# Reading a nanobody interface on a DUF721 protein

A phenylalanine sits on a helix of the target, a DUF721 domain-containing protein from a Saprospiraceae bacterium, in a site that mixes aromatic, aliphatic and charged side chains. The binder is a nanobody of 112 residues. Every structure and outcome here is computed, and none comes from a binding measurement.

Target sequence: MKKNNEQKLNEILAEFKNQKQLKSNLIKKDIMQAWENIFGDFIKSYTLELRYIDNTVIVKLNSSSLKKELMMNRQKILDQLRQRLPELKIHDIEIR

Starting nanobody: EVQLVESGGGLVQAGGSLRLSCVASGITIGDSILAWYRQPPGNERDWVATILGRVTFYADSVKGRFTVSRDNAKNTLYLQMNSLEPEDTATYYCWDADYNIWGQGTLVTVSS

Modelled complex:
Amino acid sequence: MKKNNEQKLNEILAEFKNQKQLKSNLIKKDIMQAWENIFGDFIKSYTLELRYIDNTVIVKLNSSSLKKELMMNRQKILDQLRQRLPELKIHDIEIR
Amino acid sequence: EVQLVESGGGLVQAGGSLRLSCVASGITIGDSILAWYRQPPGNERDWVATILGRVTFYADSVKGRFTVSRDNAKNTLYLQMNSLEPEDTATYYCWDADYNIWGQGTLVTVSS
């Protein structure tokens, strides 16, 4: 069957979206691995969510004492993330 | 020159206690993120405990029995292990996350 131009365009757009989602997932995985390397693997069970939006790493934690301690050391953590993932050009970290 | 050295391991009966020490040289452990890991015979290395600033975290399997602490004046990390079980048998390693260095390990054997 011969595809029309609209069907071909829709297929190209769908593949572009798949590539963008795959890249986003790989970036999240790399950041999570760096996060675990900074703190050790214990941090995984305390990390509810990790997102990367607008060159900002957003981490949601399930412990108020851990949040407080990490917020006090926010710049050191940001520097460690930048050192480990220089290609991402991380601008900021938010600890929630 | 830069090293972590564990000590205090040995053979102990179930229900007993041991205190492990990890002395740092060539670095200052002051504000480092510090952890204890253990590797049971024939198994992967497992996380045991972490001290980060003033807060401590423990694996579920050791919670309530083990206590991690730090003496900055002695540049030493400690692990107090109480109510030891045969499942605690392992080589115990200290880790300084900031410098990414490990000690050589100290063997703990808990007999039933």

Numbering is sequential along each chain and follows no antibody scheme. Each round mutates the running best, initially the starting nanobody, and is compared with it.

## CDR2 and the helical surface

Which way does predicted binding move with Ile33Val and Leu52Asn? It deteriorates sharply. In the starting binder, Ile33 of CDR1 rests on target Phe39, and Leu52 of CDR2 lies against target Phe39, Glu69 and Leu70. The variant cannot be placed reliably. Shortening one side chain and making the other polar may weaken the cover over Phe39.

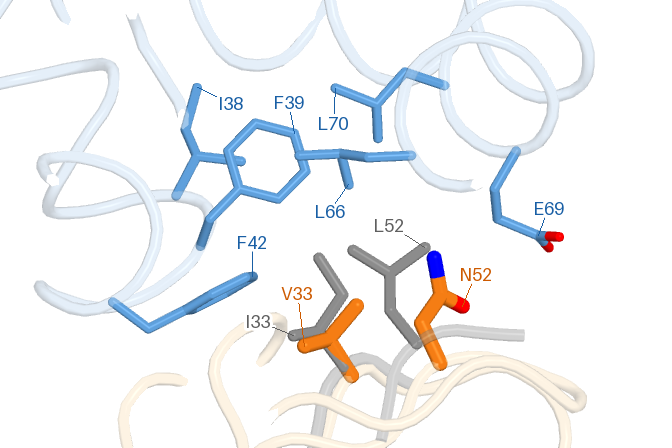
Leu52Asn and Ile33Val, laid onto the earlier pose near target Phe39, Glu69 and Leu70, with old side chains gray, new ones orange and target residues blue. Dashes in these pictures mark polar contacts in a single prediction; only those that persist from model to model count as bonds in the text.

Is there any binding benefit from Leu52Ala with Phe57Tyr? None: the pair is a large predicted liability, and its docking is uncertain. Binder Phe57, also in CDR2, nestles against target Phe42, Tyr46 and Leu66. Tyrosine brings a hydroxyl to that largely nonpolar patch, while alanine removes most of Leu52. Either could be responsible.

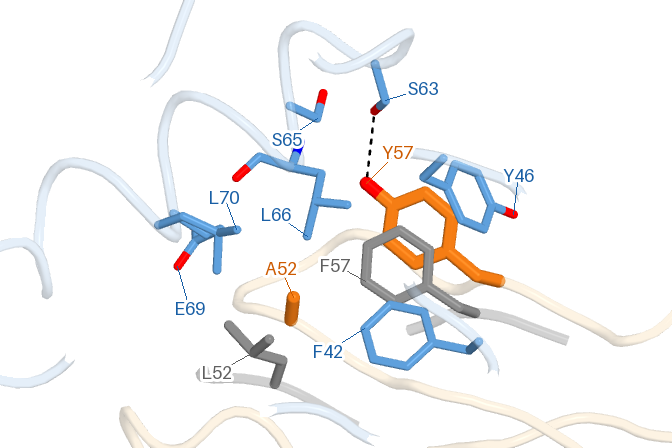
Phe57Tyr and Leu52Ala with target Phe42, Tyr46, Leu66 and Leu70.

Consider Asp31Glu, Gly53Arg and Phe57Met. Do they raise, lower or preserve predicted binding? They lower it. Beforehand, binder Asp31 only grazes target Lys76, and binder Gly53 only grazes target Glu69. The new side chains look like suitable charge partners, yet no dependable pose emerges. Losing the ring at 57 may outweigh any attraction.

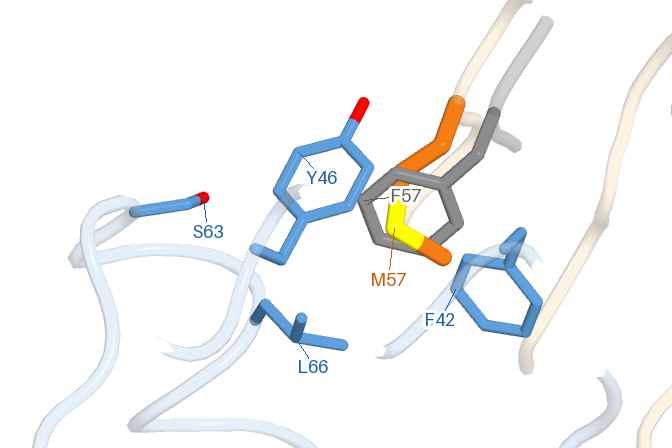
Phe57Met with target Phe42, Tyr46 and Leu66.

In which direction does Thr50Ile push predicted binding? Steeply downward. Binder Thr50, in CDR2, sits against target Phe42, and the model cannot settle the isoleucine variant on the target. A more hydrophobic residue might seem to suit an aromatic neighbor, but there may be too little room for it.

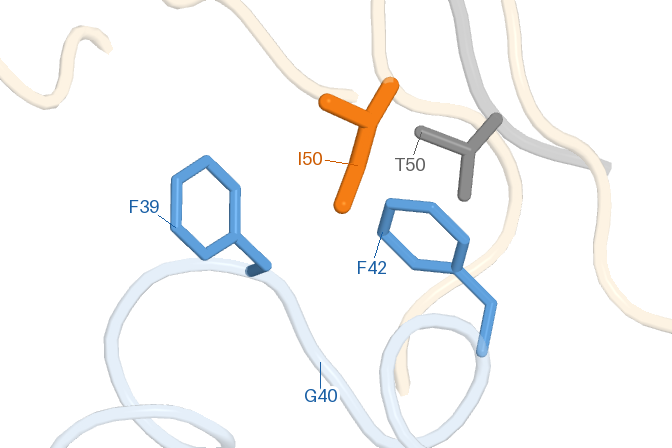
Thr50Ile with target Phe39, Gly40 and Phe42.

Is the interaction likely to be reinforced by Phe57Ile? No, it is predicted to be undermined, and the pose becomes doubtful. Isoleucine is hydrophobic but shorter and branched, so it probably cannot span target Phe42, Tyr46 and Leu66 as the flat ring does.

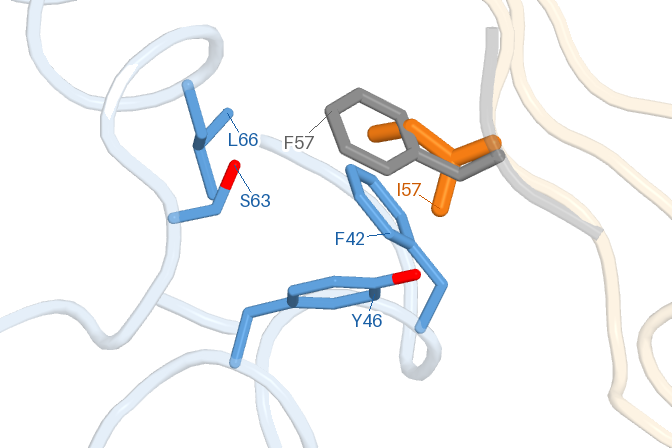
Phe57Ile, laid onto the earlier pose, with target Phe42, Tyr46 and Leu66.

Assume Val55Ala is introduced. Is binding predicted to drop? No, it is predicted to rise, and this variant becomes the running best. In CDR2, valine touches target Ser65 and Glu69, whereas alanine here touches only Glu69. Less contact does not itself explain a gain, but a smaller side chain may let the loop sit more comfortably against the helix.

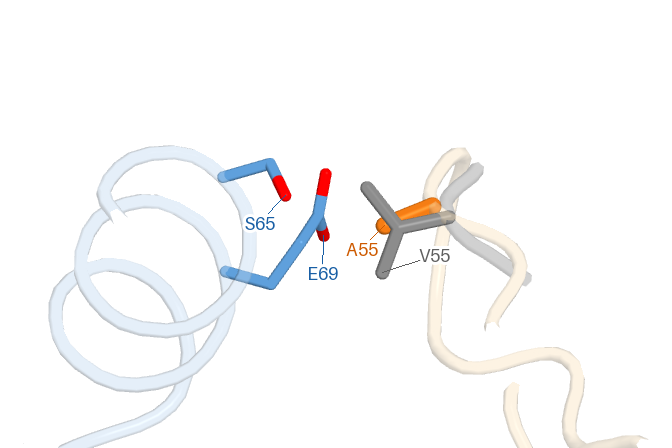
Val55Ala with target Ser65 and Glu69.

With Ala55 in place, which way does Phe57Ile move predicted binding? It deteriorates severely, again without a trustworthy pose. The mutation at 55 does not appear to make the ring's contacts with target Phe42, Tyr46 and Leu66 dispensable.

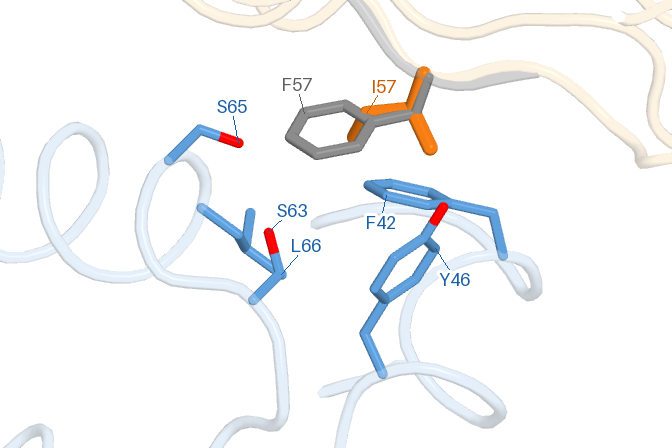
Phe57Ile, superposed on the earlier pose, with target Phe42, Tyr46, Ser65 and Leu66.

Does Phe57Gly bring any binding benefit? No, it is a major predicted liability, leaving the binder's position unresolved. Glycine offers no side chain to the aromatic patch and may also loosen the backbone. Like isoleucine, it suggests that this spot needs the reach of the ring.

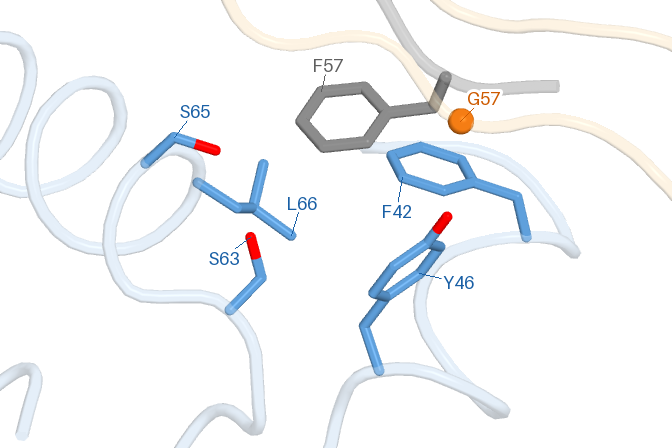
Phe57Gly with target Phe42, Tyr46 and Leu66.

Take Ala55Pro with Tyr58Ser. Is predicted binding raised, lowered or preserved? It is lowered greatly, and no convincing complex forms. Binder Ala55 lies against target Glu69, while binder Tyr58 merely brushes target Tyr46. Proline restricts the backbone and could distort CDR2, though the serine's share is unknown.

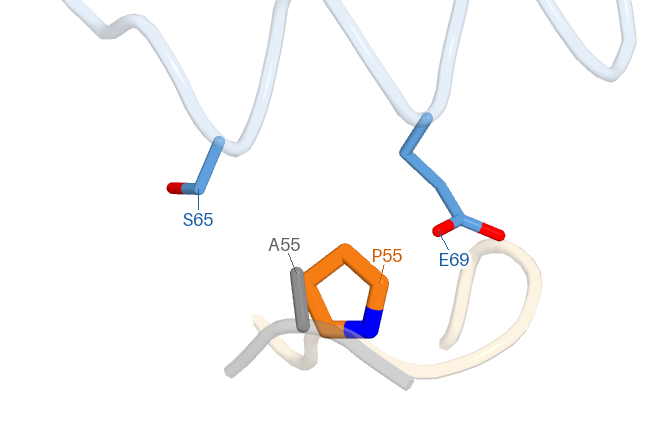
Ala55Pro with target Ser65 and Glu69.

## The loops around target Phe39

Where do Asp31Asn and Ile33Thr push predicted binding? Upward, and both CDR1 mutations join the running best. Binder residue 31 skims target Lys76 before and after, and Thr33 touches target Phe39 more lightly than isoleucine does. The contacts offer no clear explanation, and neither mutation can be credited alone.

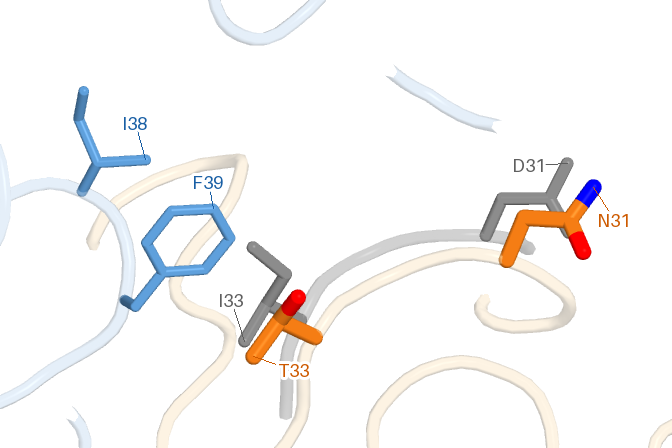
Ile33Thr and Asp31Asn with target Ile38 and Phe39.

Are Thr33Ile and Ala55Ser likely to reinforce the interaction? No, they are predicted to undermine it badly. Binder residue 33 trades a light touch on target Phe39 for one on Ile38. Binder Ala55, which in the current model rests on target Ser65, gives way to a serine that contacts and hydrogen-bonds to target Glu69. The shifted contacts suggest a changed seating, and show that a new hydrogen bond need not mean a better design.

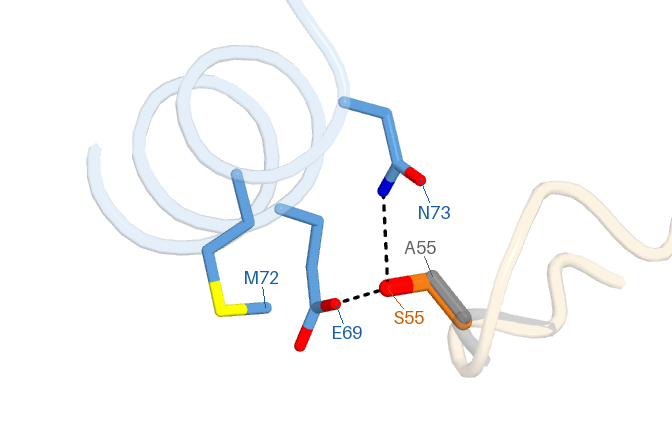
Ala55Ser with target Glu69, Met72 and Asn73, the old binder laid onto the new pose.

Suppose Thr50Pro and Trp95Tyr are introduced. Is binding predicted to drop? Yes, and by a lot, with no reliable pose. Binder Trp95, in CDR3, covers target Phe39 and Gly40, and tyrosine offers a smaller face. Proline may disturb the backbone that holds binder residue 50 against target Phe42. The two effects cannot be separated.

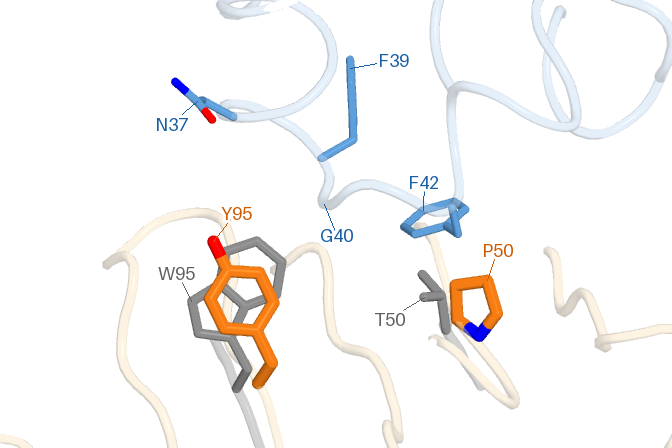
Trp95Tyr and Thr50Pro with target Phe39, Gly40 and Phe42.

## The surface from target Glu69 to Lys76

How does predicted binding change with Leu52Phe, Arg54Glu and Tyr58Glu? It improves, and all three CDR2 mutations are carried forward. Binder Phe52 keeps leucine's contacts with target Phe39, Glu69 and Leu70 and also reaches Leu66 and Asn73. Binder residue 54 keeps its backbone hydrogen bond to target Glu69, although glutamate puts a like charge nearby. Binder Glu58 loses tyrosine's faint touch on target Tyr46 and has no stable partner. Broader packing at 52 is a plausible source of the gain, but no variant isolates it.

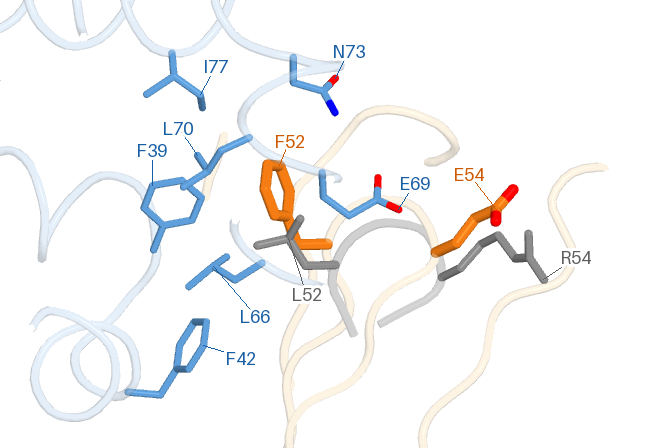
Leu52Phe and Arg54Glu with target Phe39, Leu66, Glu69, Leu70 and Asn73.

Is any binding benefit expected from Phe52Thr with Gly53Asn? None: the predicted cost is large and the placement unclear. Threonine is probably too small to cover the target surface that binder Phe52 spans, from Phe39 across to Asn73. Asparagine also adds bulk where binder Gly53 passes target Glu69.

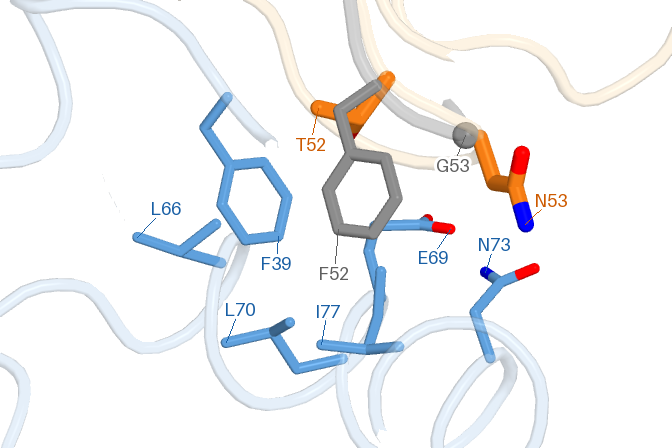
Phe52Thr and Gly53Asn, laid onto the earlier pose, with target Phe39, Glu69, Leu70 and Asn73.

Consider Asn31Tyr. Does it raise, lower or preserve predicted binding? It lowers it. Binder Asn31 by now makes a backbone hydrogen bond to target Lys76, and tyrosine retains that bond without adding a partner. The contacts leave the decline unexplained.

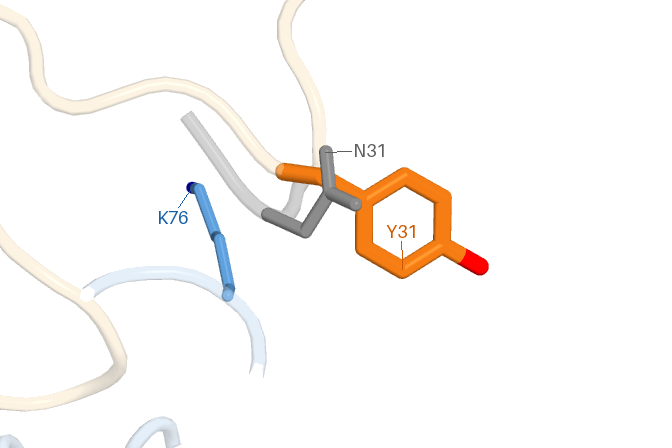
Asn31Tyr with target Lys76.

In which direction do Thr33Trp and Phe57His push predicted binding? Far downward, with the docking in doubt. Binder Thr33 now rests on target Phe39, where tryptophan may be too bulky. Histidine keeps a ring at 57, but a smaller, more polar one that may suit target Phe42, Tyr46 and Leu66 poorly.

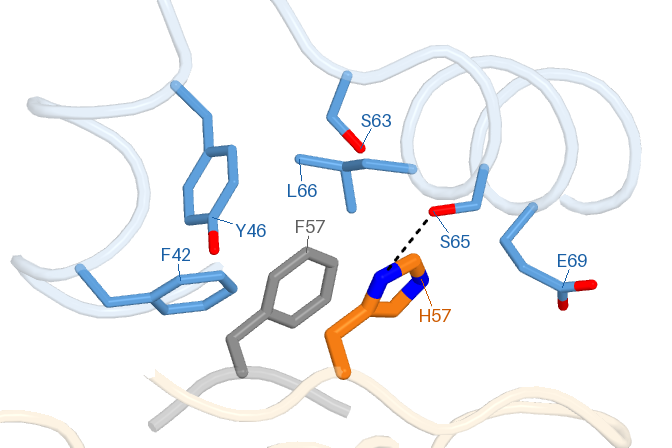
Phe57His with target Phe42, Tyr46 and Leu66.

Is the interaction likely to be reinforced by Phe52Tyr, Glu54Tyr and Ala97Glu? No, it is predicted to be heavily undermined, and no credible pose results. Replacing binder Glu54 removes the like charge beside target Glu69. However, Tyr52 brings a hydroxyl toward target Phe39, Leu66 and Leu70, and Glu97 puts a charge in CDR3 where alanine grazes target Ile38. Either polar addition might be costly.

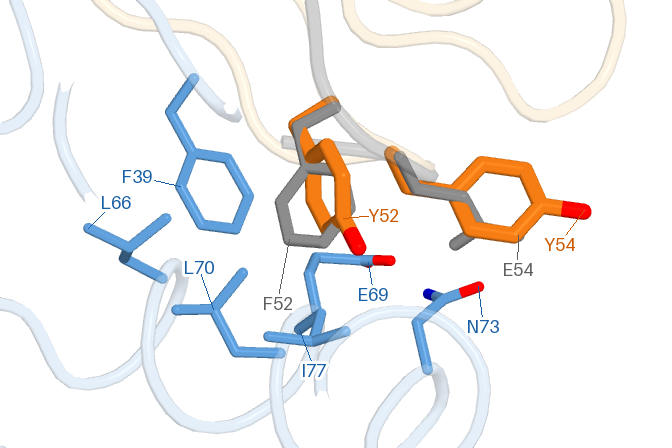
Phe52Tyr and Glu54Tyr with target Phe39, Leu66, Glu69 and Leu70.

## The whole interface

The overall best carries Asp31Asn, Ile33Thr, Leu52Phe, Arg54Glu, Val55Ala and Tyr58Glu. It is predicted to bind far better than the starting nanobody, with moderate confidence in the modelled interface.

Final nanobody: EVQLVESGGGLVQAGGSLRLSCVASGITIGNSTLAWYRQPPGNERDWVATIFGEATFEADSVKGRFTVSRDNAKNTLYLQMNSLEPEDTATYYCWDADYNIWGQGTLVTVSS

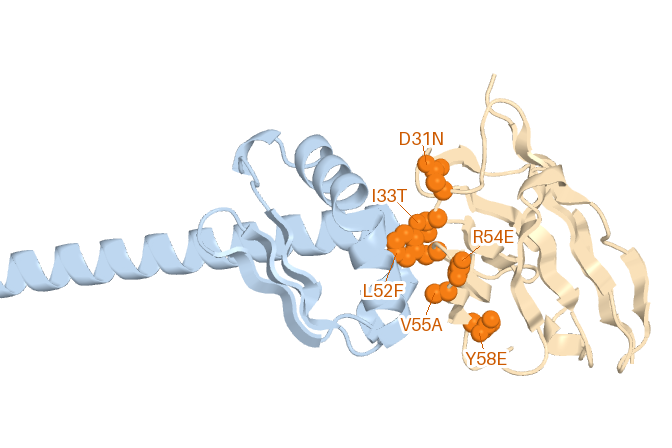
The final complex, with the target pale blue, the binder pale orange and side chains that differ from the start shown as orange spheres.

The predictions favor a binder that covers the target's hydrophobic surface with rings. Binder Phe57 meets target Phe42, Tyr46 and Leu66, binder Phe52 spans target Phe39, Leu66 and Leu70, and binder Trp95 lies over target Phe39 and Gly40. Framework Trp47 also rests on target Phe42, although it is never varied. The evidence is firmest at 57, where isoleucine and glycine each lower predicted binding on their own.

Beside these rings, the predictions favor compact side chains: threonine at binder positions 33 and 50, and alanine at 55. Polar contacts complete the model. Binder Asp98 forms a salt bridge with target Lys76 and framework Tyr37 hydrogen-bonds to target Asp41, both untested, while binder Asn31 and Glu54 make backbone hydrogen bonds to target Lys76 and Glu69 respectively.

The predictions argue against giving up the ring at 57, against isoleucine at 50 and against tyrosine at 31. They also discourage small or polar residues at 52, polar rings at 57 and prolines in CDR2, though those appear only in combination with other mutations.